# Minibinder mutations against shikimate kinase

The target was shikimate kinase from Bacteroidota.

Target sequence: MMNQTIYLTGYMACGKSALAKALSSSLDRTTVDLDHHVENQWERTIEEGIEQFGELEFRRIERILLRELPTENQILSTGGGTACFYGNMDWMLANGLVVYLKMSPSNLSQRIIADREAGIVRHLVDFVSDEDMTEFVAKHLFERQGFYGQAHHIIDGNLPLEEQVKALMLVLPTED

Starting binder sequence: QPYLDLTDEEYEIYVRYAQEILAEGRTEFSEAQREYFRQAAESKDADRYRPLRELVAQLANQR

Predicted structure:
């Protein structure tokens, strides 16, 4: 219980990986990035796999690999859609501590546009223009809020990273 | 207040989109998601600042 895996959920670009790394230092725990883990096991990028086999095959593999990972002593950064498919949210709630890293649609949009300019490919928004990004993100996030909001804890992702860590440390079960 | 604060624009997008989803009869959403959309679509001006967290909690209790 005190050492159960922490599952970080939230929309793409919300900063789950950065928070996981910062928590890793504070908790002396291993981090896992679920998307990276999927790509390693699938031996292709998620984008390549979706193009070749479809999104449903990606979600099937994601479900399997999520549930094969240890449920103790880890900080797992999930993909933006992980919590929304195949009962994964219910499974994470039953097997660990689920945290939603919440960020406003406008901040998410700005980060997605900046990532695009830096060459980061995100298949779900590839067709969306910069001008339409905030409205698209707001609508897409609205569709997903029913999943993310079930988390045990919600952390304000608009805060500086150090403040996010501080807020989360206050609600974690004591281990040290 | 991160849990309470949708901007007026974000709130209006959510309400409009919820109304569109229900009117179009879209089938890709679960019954829990449709109930969440229904509550959003029925929001009045007094309800526009209702915390998103409270709406999500209602849906979670239906599971």
């Amino acid at each position: 219980m005190m050492n159960q895996t922490i599952y970080l959920t939230g929309y793409m670009a919300c900063g789950k990986s950065a928070l996981a790394k910062a928590l890793s230092s504070s908790l002396d725990r291993t981090t896992v990035d679920l998307d990276h883990h999927v790509e390693n096991q699938w031996e292709r990028t998620i984008e390549e796999g979706i193009e070749q086999f479809g999104e449903l095959e990606f979600r099937r593999i994601e479900r399997i690999l999520l549930r094969e990972l240890p449920t103790e002593n880890q900080i797992l950064s999930t993909g933006g859609g992980t919590a929304c498919f195949y009962g994964n949210m219910d499974w994470m709630l039953a097997n660990g501590l689920v945290v939603y890293l919440k960020m406003s649609p406008s901040n998410l949009s700005q980060r997605i546009i900046a990532d695009r300019e830096a060459g980061i490919v995100r298949h779900l928004v590839d067709f969306v223009s910069d001008e339409d990004m905030t409205e698209f993100v707001a609508k897409h996030l609205f569709e997903r809020q029913g999943f993310y909001g079930q988390a045990h804890h919600i952390i304000d992702g608009n805060l500086p990273l150090e403040e996010q860590v501080k807020a989360l440390m206050l609600v974690l079960p004591t281990e040290d | 207040q991160p849990y309470l604060d949708l901007t007026d624009e974000e709130y209006e997008i959510y309400v409009r989109y919820a109304q569109e989803i229900l009117a179009e009869g879209r089938t890709e959403f679960s019954e829990a998601q449709r109930e969440y959309f229904r509550q959003a679509a029925e929001s009045k001006d007094a309800d526009r600042y209702r915390p998103l967290r409270e709406l999500v909690a209602q849906l979670a209790n239906q599971r």

All structures and binding outcomes here were predicted by computation, and none was measured in an experiment.

## Round 1: Phe29Tyr + Tyr36Met

Phe29Tyr + Tyr36Met reduced predicted binding relative to the starting design, which remained the parent. The mutations added a hydroxyl to a binder loop and replaced a ring in helix 2 with a flexible chain. Neither design settled reliably on the target, so contacts could not explain the difference.

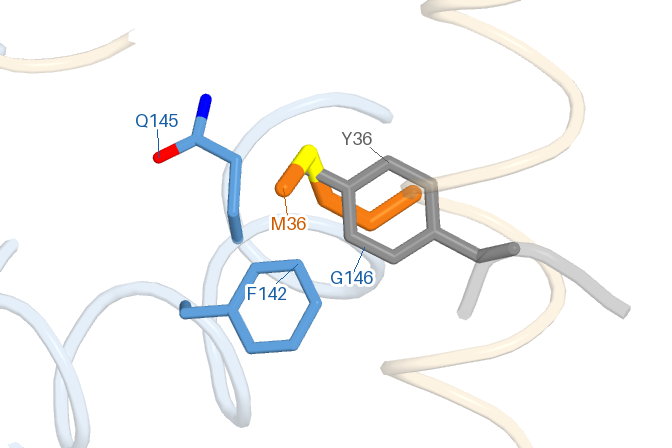
Tyr36Met near target Phe142, Gln145 and Gly146, with the old side chain in gray, the new one in orange and target residues in blue. The close-ups each come from a single predicted structure, whose polar contacts are dashed; a bond that most other predictions lack is treated as absent in the text.

## Round 2: Pro2Asp + Ala32Pro

With Pro2Asp + Ala32Pro, predicted binding was greatly improved, and this variant became the parent. The binder now had a defined placement, although Asp2, in the N-terminal loop, only grazed target Lys102, and Pro32 had no lasting contact. Aspartate may have complemented the lysine's charge, or proline may have stiffened the beginning of helix 2. Their contributions could not be separated.

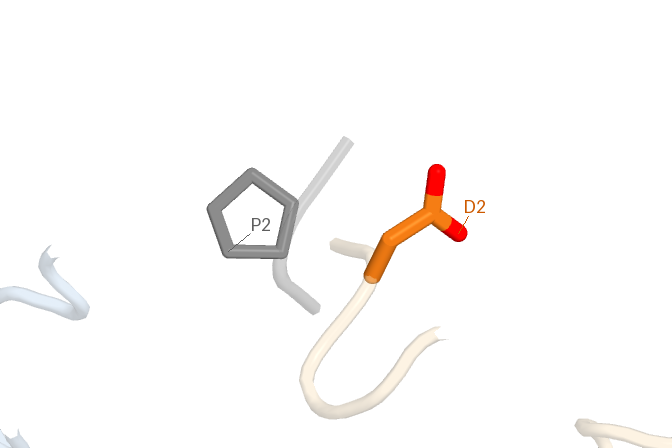
Pro2Asp in the superposed binders, with no target residue near enough to draw.

## Round 3: Asp5Glu + Leu55Asn

Predicted binding was sharply reduced by Asp5Glu + Leu55Asn, and the parent was kept. Loop residue Asp5 had only brushed target Lys102, while Leu55 in helix 3 had rested against target Gly146. The variant could not be placed reliably. Glycine leaves backbone exposed for a nonpolar side chain to cover, a job that may have suited asparagine poorly.

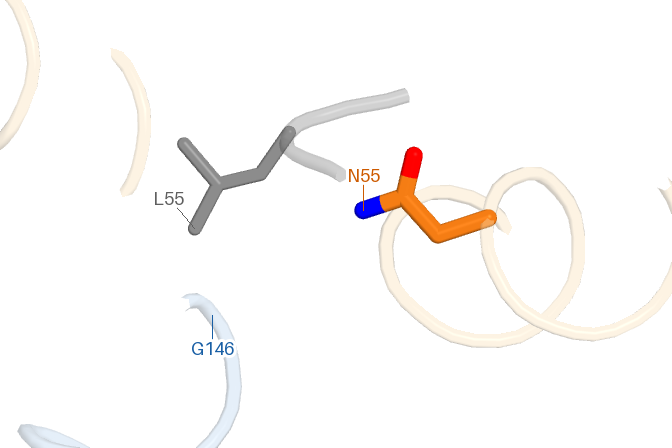
Leu55Asn in the superposed binders, beside target Gly146.

## Round 4: Leu6Tyr + Leu55Ala

Leu6Tyr + Leu55Ala left predicted binding greatly reduced and was discarded. Unlike the original loop leucine, Tyr6 engaged the target, packing on Lys102 and hydrogen bonding to Gln145. However, Ala55 no longer reached target Gly146, and binder Val56, Leu59 and Arg63 lost their packing on target Gly149, Gln150 and Asp90, respectively. The loosening of the binder's C-terminal end may have outweighed the tyrosine's new contacts.

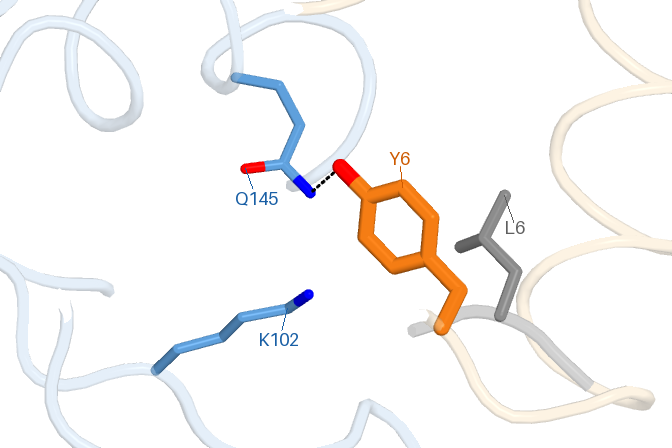
Leu6Tyr with target Lys102 and Gln145.

## Round 5: Asp5Glu + Phe29Tyr

For Asp5Glu + Phe29Tyr, predicted binding was reduced, so the parent stayed. Glu5 lost the faint contact with target Lys102, and Tyr29 only skimmed target Glu143, where phenylalanine had packed. The binder shifted, bringing Pro32 and Gln33 against target Phe147 and taking Ala18, Tyr36 and Ala40 off target Phe142. Either chemically modest mutation could have caused the movement.

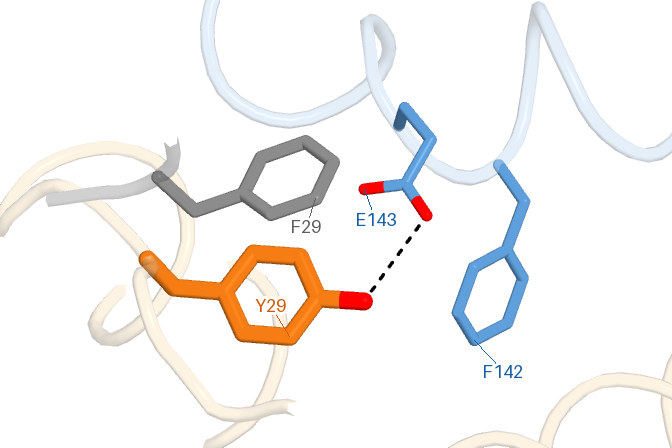
Phe29Tyr with target Phe142 and Glu143.

## Round 6: Ile13Val + Gln33Met

Ile13Val + Gln33Met strongly reduced predicted binding and was not carried forward. Ile13 in helix 1 had spanned target Glu135 and Ala138, whereas the shorter valine reached only Ala138. In helix 2, Gln33 had lightly touched target Glu143 and Phe147; methionine packed on Phe142 and Glu143 as the binder moved. That added packing apparently did not make up for the other changes.

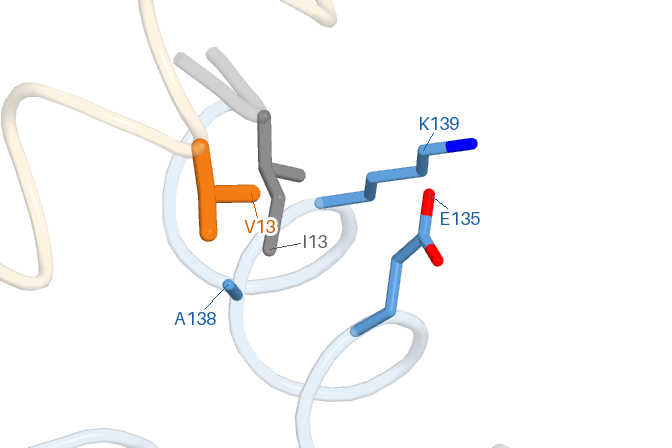
Ile13Val with target Glu135, Ala138 and Lys139.

## Round 7: Glu20Asp + Leu55Ala

Predicted binding was reduced with Glu20Asp + Leu55Ala, leaving the parent in place. Glu20 in helix 1 had formed a salt bridge with target Lys139. Aspartate kept the charge but lost the bridge, plausibly because it is shorter. Ala55 again missed target Gly146, which binder Tyr36 covered after a shift in position. Both mutations sacrificed reach, and either could have been responsible.

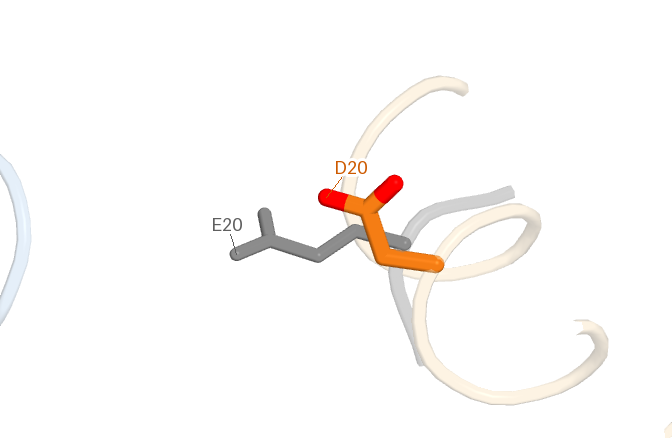
Glu20Asp in the superposed binders, with no target residue within drawing range.

## Round 8: Tyr3Leu

Tyr3Leu alone greatly reduced predicted binding and was dropped. Tyr3, in the N-terminal loop, had made only glancing contact with target Lys102 and Ile154, yet the leucine variant had no dependable placement. Such light contacts did not explain the effect; the ring may have helped organize the binder itself.

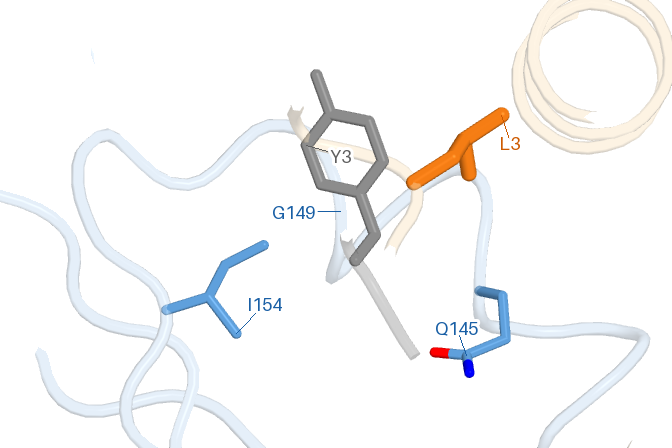
Tyr3Leu near target Gln145, Gly149 and Ile154.

## Round 9: Ile13Leu + Phe29His

After Ile13Leu + Phe29His, predicted binding was heavily reduced, and the parent was retained. Ile13 had packed on target Glu135 and Ala138, and Phe29 on target Glu143, but the variant's position became uncertain. Leucine branches differently from isoleucine, and histidine is smaller and more polar than phenylalanine, so either might have spoiled the fit.

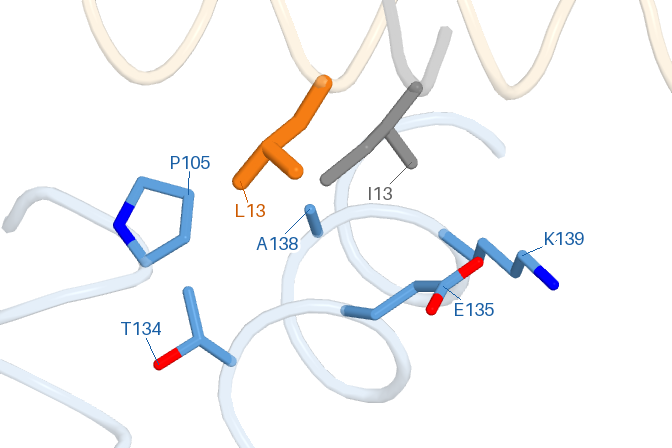
Ile13Leu among target Thr134, Glu135, Ala138 and Lys139.

## Round 10: Tyr17His + Ala18Ser

Tyr17His + Ala18Ser, both in helix 1, reduced predicted binding by a wide margin and was set aside. His17 preserved tyrosine's hydrogen bond to target Glu143 and its packing on Lys139 and Phe142, but stopped packing on Glu143. Ser18 lost alanine's contact with Phe142, and the binder shifted. Serine is more polar and less favorable in a helix, either of which could have mattered here.

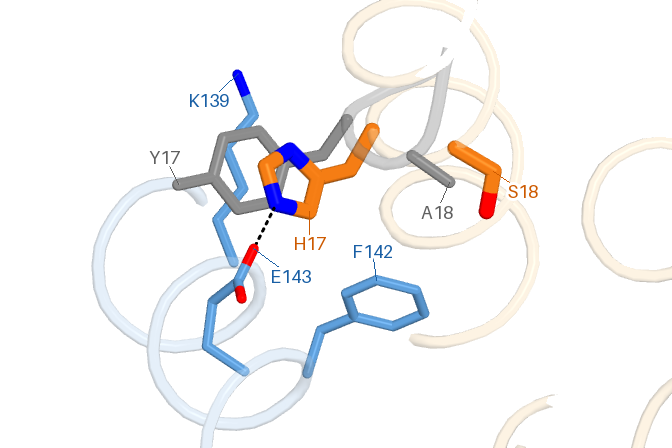
Tyr17His + Ala18Ser with target Lys139, Phe142 and Glu143.

## Round 11: Ile13Lys + Arg63Phe

Ile13Lys + Arg63Phe caused a large reduction in predicted binding and did not replace the parent. The variant found no reliable placement. Lysine put a charge where isoleucine had packed on target Glu135 and Ala138. The binder's terminal Arg63 had packed on target Asp90 and Leu93, with a salt bridge to Asp90 and a hydrogen bond to Gln150; a phenylalanine side chain can supply neither polar interaction.

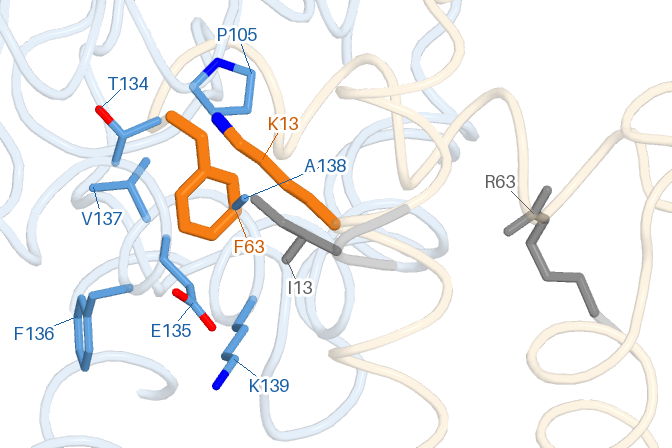
Arg63Phe and Ile13Lys in the superposed binders, with target residues including Glu135, Ala138 and Lys139.

## Round 12: Arg26Met

With Arg26Met, predicted binding was greatly reduced, and arginine was kept. This loop residue had formed a salt bridge with target Glu143. Methionine is also long but carries no charge, and with it the binder's placement became uncertain. The single mutation suggested that the charge pair helped anchor the binder.

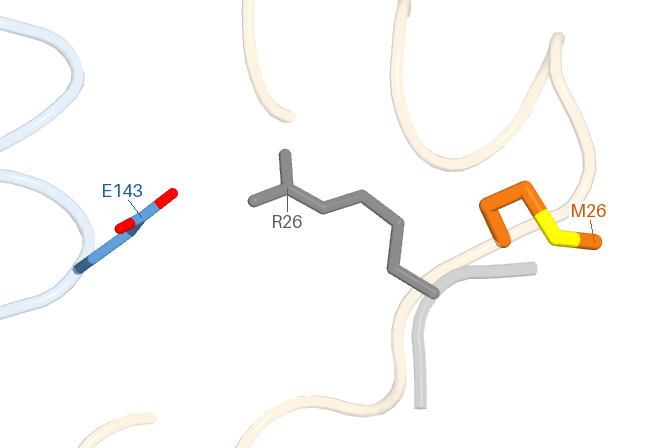
Arg26Met beside target Glu143.

## Round 13: Tyr17His

Tyr17His left predicted binding essentially unchanged, and the parent continued with tyrosine. Histidine packed on target Lys139, Phe142 and Glu143 and hydrogen bonded to Glu143, just as tyrosine had. Either polar ring apparently served here. This pointed to Ala18Ser, alone or in combination with histidine, as the source of the loss in round 10.

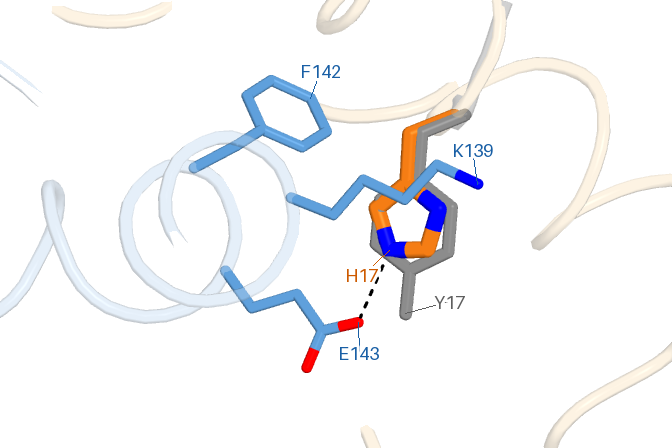
Tyr17His with target Lys139, Phe142 and Glu143.

## Round 14: Leu6Met + Phe37Lys

Predicted binding was steeply reduced by Leu6Met + Phe37Lys, so neither mutation was kept. Leu6 had no consistent target contact, whereas Phe37 in helix 2 had packed on target Phe142. The variant lacked a well-defined position. Replacing ring-to-ring packing with a charged chain seemed the likelier cause, although it was not tested alone.

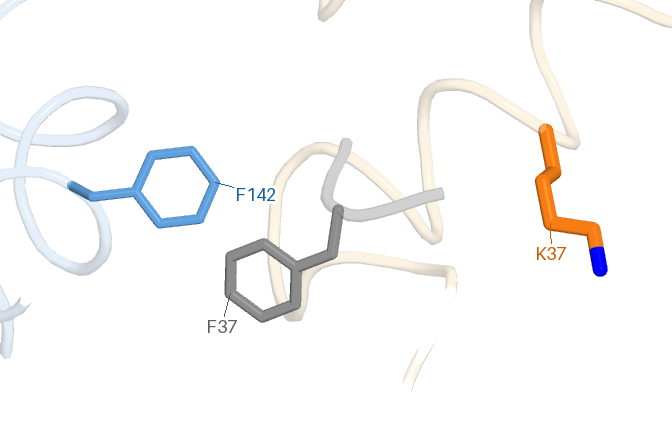
Phe37Lys in the superposed binders, beside target Phe142.

## Round 15: Thr7Asn

Thr7Asn greatly improved predicted binding and became the parent. Threonine, in the loop before helix 1, had made no lasting contact; asparagine hydrogen bonded to target Ser106, probably helped by the longer reach of its amide. The binder shifted, with Ile13 gaining target Thr134 and Pro32 packing on target Phe147 and Gln150. Binder Ala18 and Tyr36 left target Phe142, and Phe29 left Glu143, so those contacts, also lost in earlier rounds, were apparently dispensable in this arrangement.

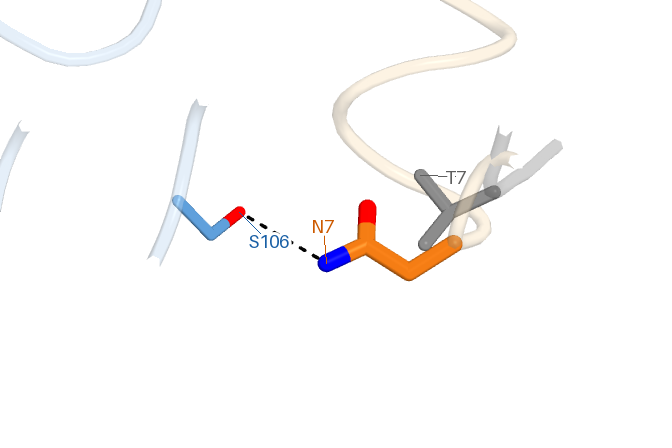
Thr7Asn with target Ser106.

## Round 16: Tyr3Leu + Tyr17His

Tyr3Leu + Tyr17His left predicted binding much reduced against the new parent and was discarded. Leu3 packed on target Gly149, where Tyr3 had no stable contact, and His17 retained tyrosine's interactions. However, the binder moved, losing the bond from Asn7 to target Ser106 and the packing of Pro32 on target Phe147. Rounds 8 and 13 implicated Tyr3Leu, although they used the previous parent.

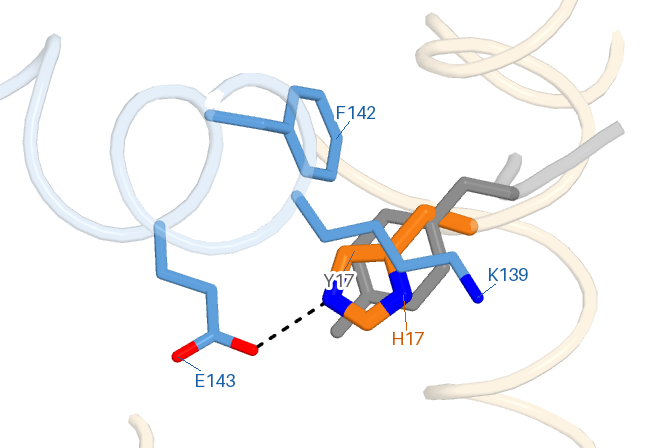
Tyr17His with target Lys139, Phe142 and Glu143.

## Round 17: Asn7Met + Tyr14Val

Under Asn7Met + Tyr14Val, predicted binding was reduced, and the parent was kept. Methionine lacked the amide that had bonded to target Ser106 and made no persistent contact. Tyr14 in helix 1 had covered target Ala138 and Phe142, while the smaller valine reached only Phe142. Binder Ile21 also lost Phe142. Both the missing bond and the thinner packing may have contributed.

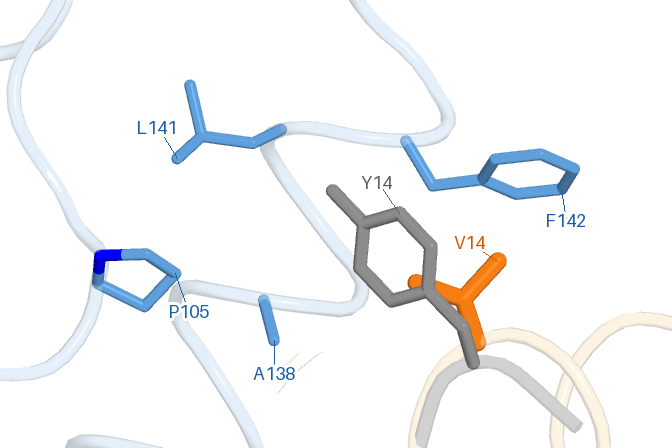
Tyr14Val with target Pro105, Ala138, Leu141 and Phe142.

## Round 18: Arg26Val + Tyr36Phe

Arg26Val + Tyr36Phe greatly reduced predicted binding and was not adopted. Valine lost the salt bridge to target Glu143. Phe36 kept tyrosine's packing on target Gln145 and Gly146 and added Phe142, but the bond from binder Asn7 to target Ser106 disappeared. Together with round 12, this suggested that losing the arginine was the main cost.

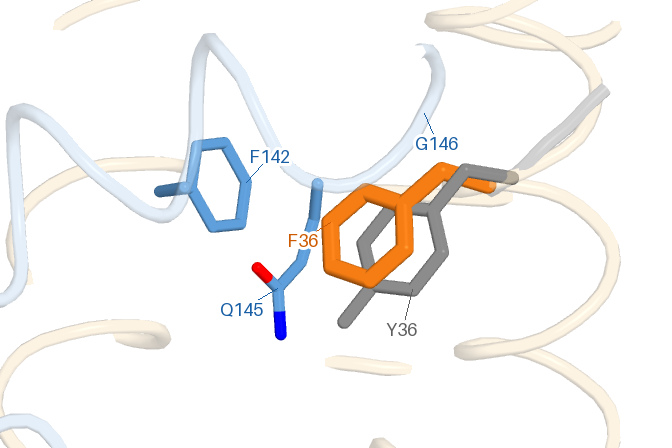
Tyr36Phe with target Phe142, Gln145 and Gly146.

## Round 19: Glu10Ala + Arg16Met

Predicted binding was sharply reduced by Glu10Ala + Arg16Met, both in helix 1, and the parent stood. Glu10 had packed on target Pro105 and hydrogen bonded to the side chain and backbone of Ser106; alanine only grazed Pro105. Met16 packed on target Glu135 but could not reproduce arginine's salt bridge. Binder Glu9 replaced Asn7 in bonding to Ser106, apparently without making up for these losses.

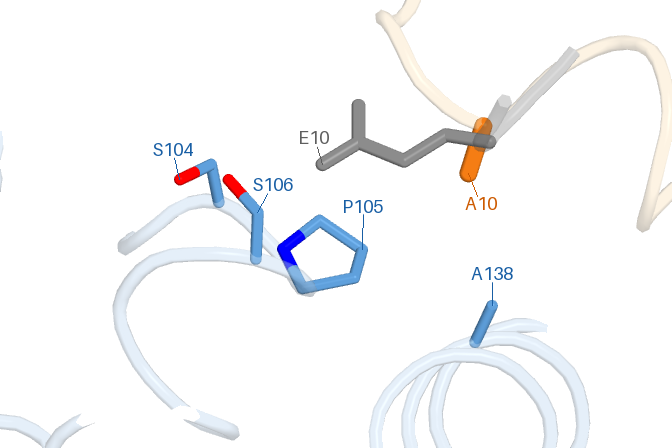
Glu10Ala with target Ser104, Pro105, Ser106 and Ala138.

## Final design

The best design was the round 15 variant, carrying Pro2Asp + Thr7Asn + Ala32Pro. Its predicted binding was greatly improved over the start, and its interface was modelled with confidence.

Final binder sequence: QDYLDLNDEEYEIYVRYAQEILAEGRTEFSEPQREYFRQAAESKDADRYRPLRELVAQLANQR

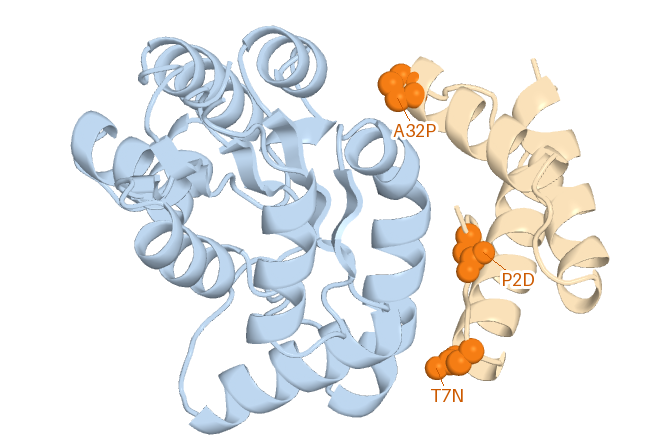
The final complex, with the target in pale blue, the binder in pale orange and side chains that differ from the start as orange spheres.

## What the predictions favored

The predictions favored nonpolar and aromatic cover for target Phe142, supplied by binder Tyr14, Tyr17, Ile21, Phe37, Val56 and Leu59. Around this center, binder Ile13 fitted against target Thr134, Glu135 and Ala138, Tyr36 lay over Gln145 and Gly146, and Ser30, Pro32 and Gln33 packed on Phe147.

The target's polar groups called for partners with suitable charge and reach. Target Glu143 took a salt bridge from binder Arg26 and hydrogen bonds from Gln33 and a polar ring at position 17, where histidine could stand in for tyrosine on the earlier parent. Target Glu135 paired with binder Arg16, and target Ser106 bonded with Asn7 and Glu10. Single mutations gave the clearest support to Asn7, Arg26 and Tyr3, even though Tyr3 had no steady target contact in the final model.

The predictions disfavored removing the charge at binder position 26 or replacing Tyr3 with leucine. On the weaker evidence of paired mutations, they also disfavored replacing Ile13, shrinking Tyr14 or Leu55, putting serine at 18 or lysine at 37, and stripping the polar groups from Glu10 and Arg16. New contacts alone were a poor guide, since several variants gained them while predicted binding was reduced.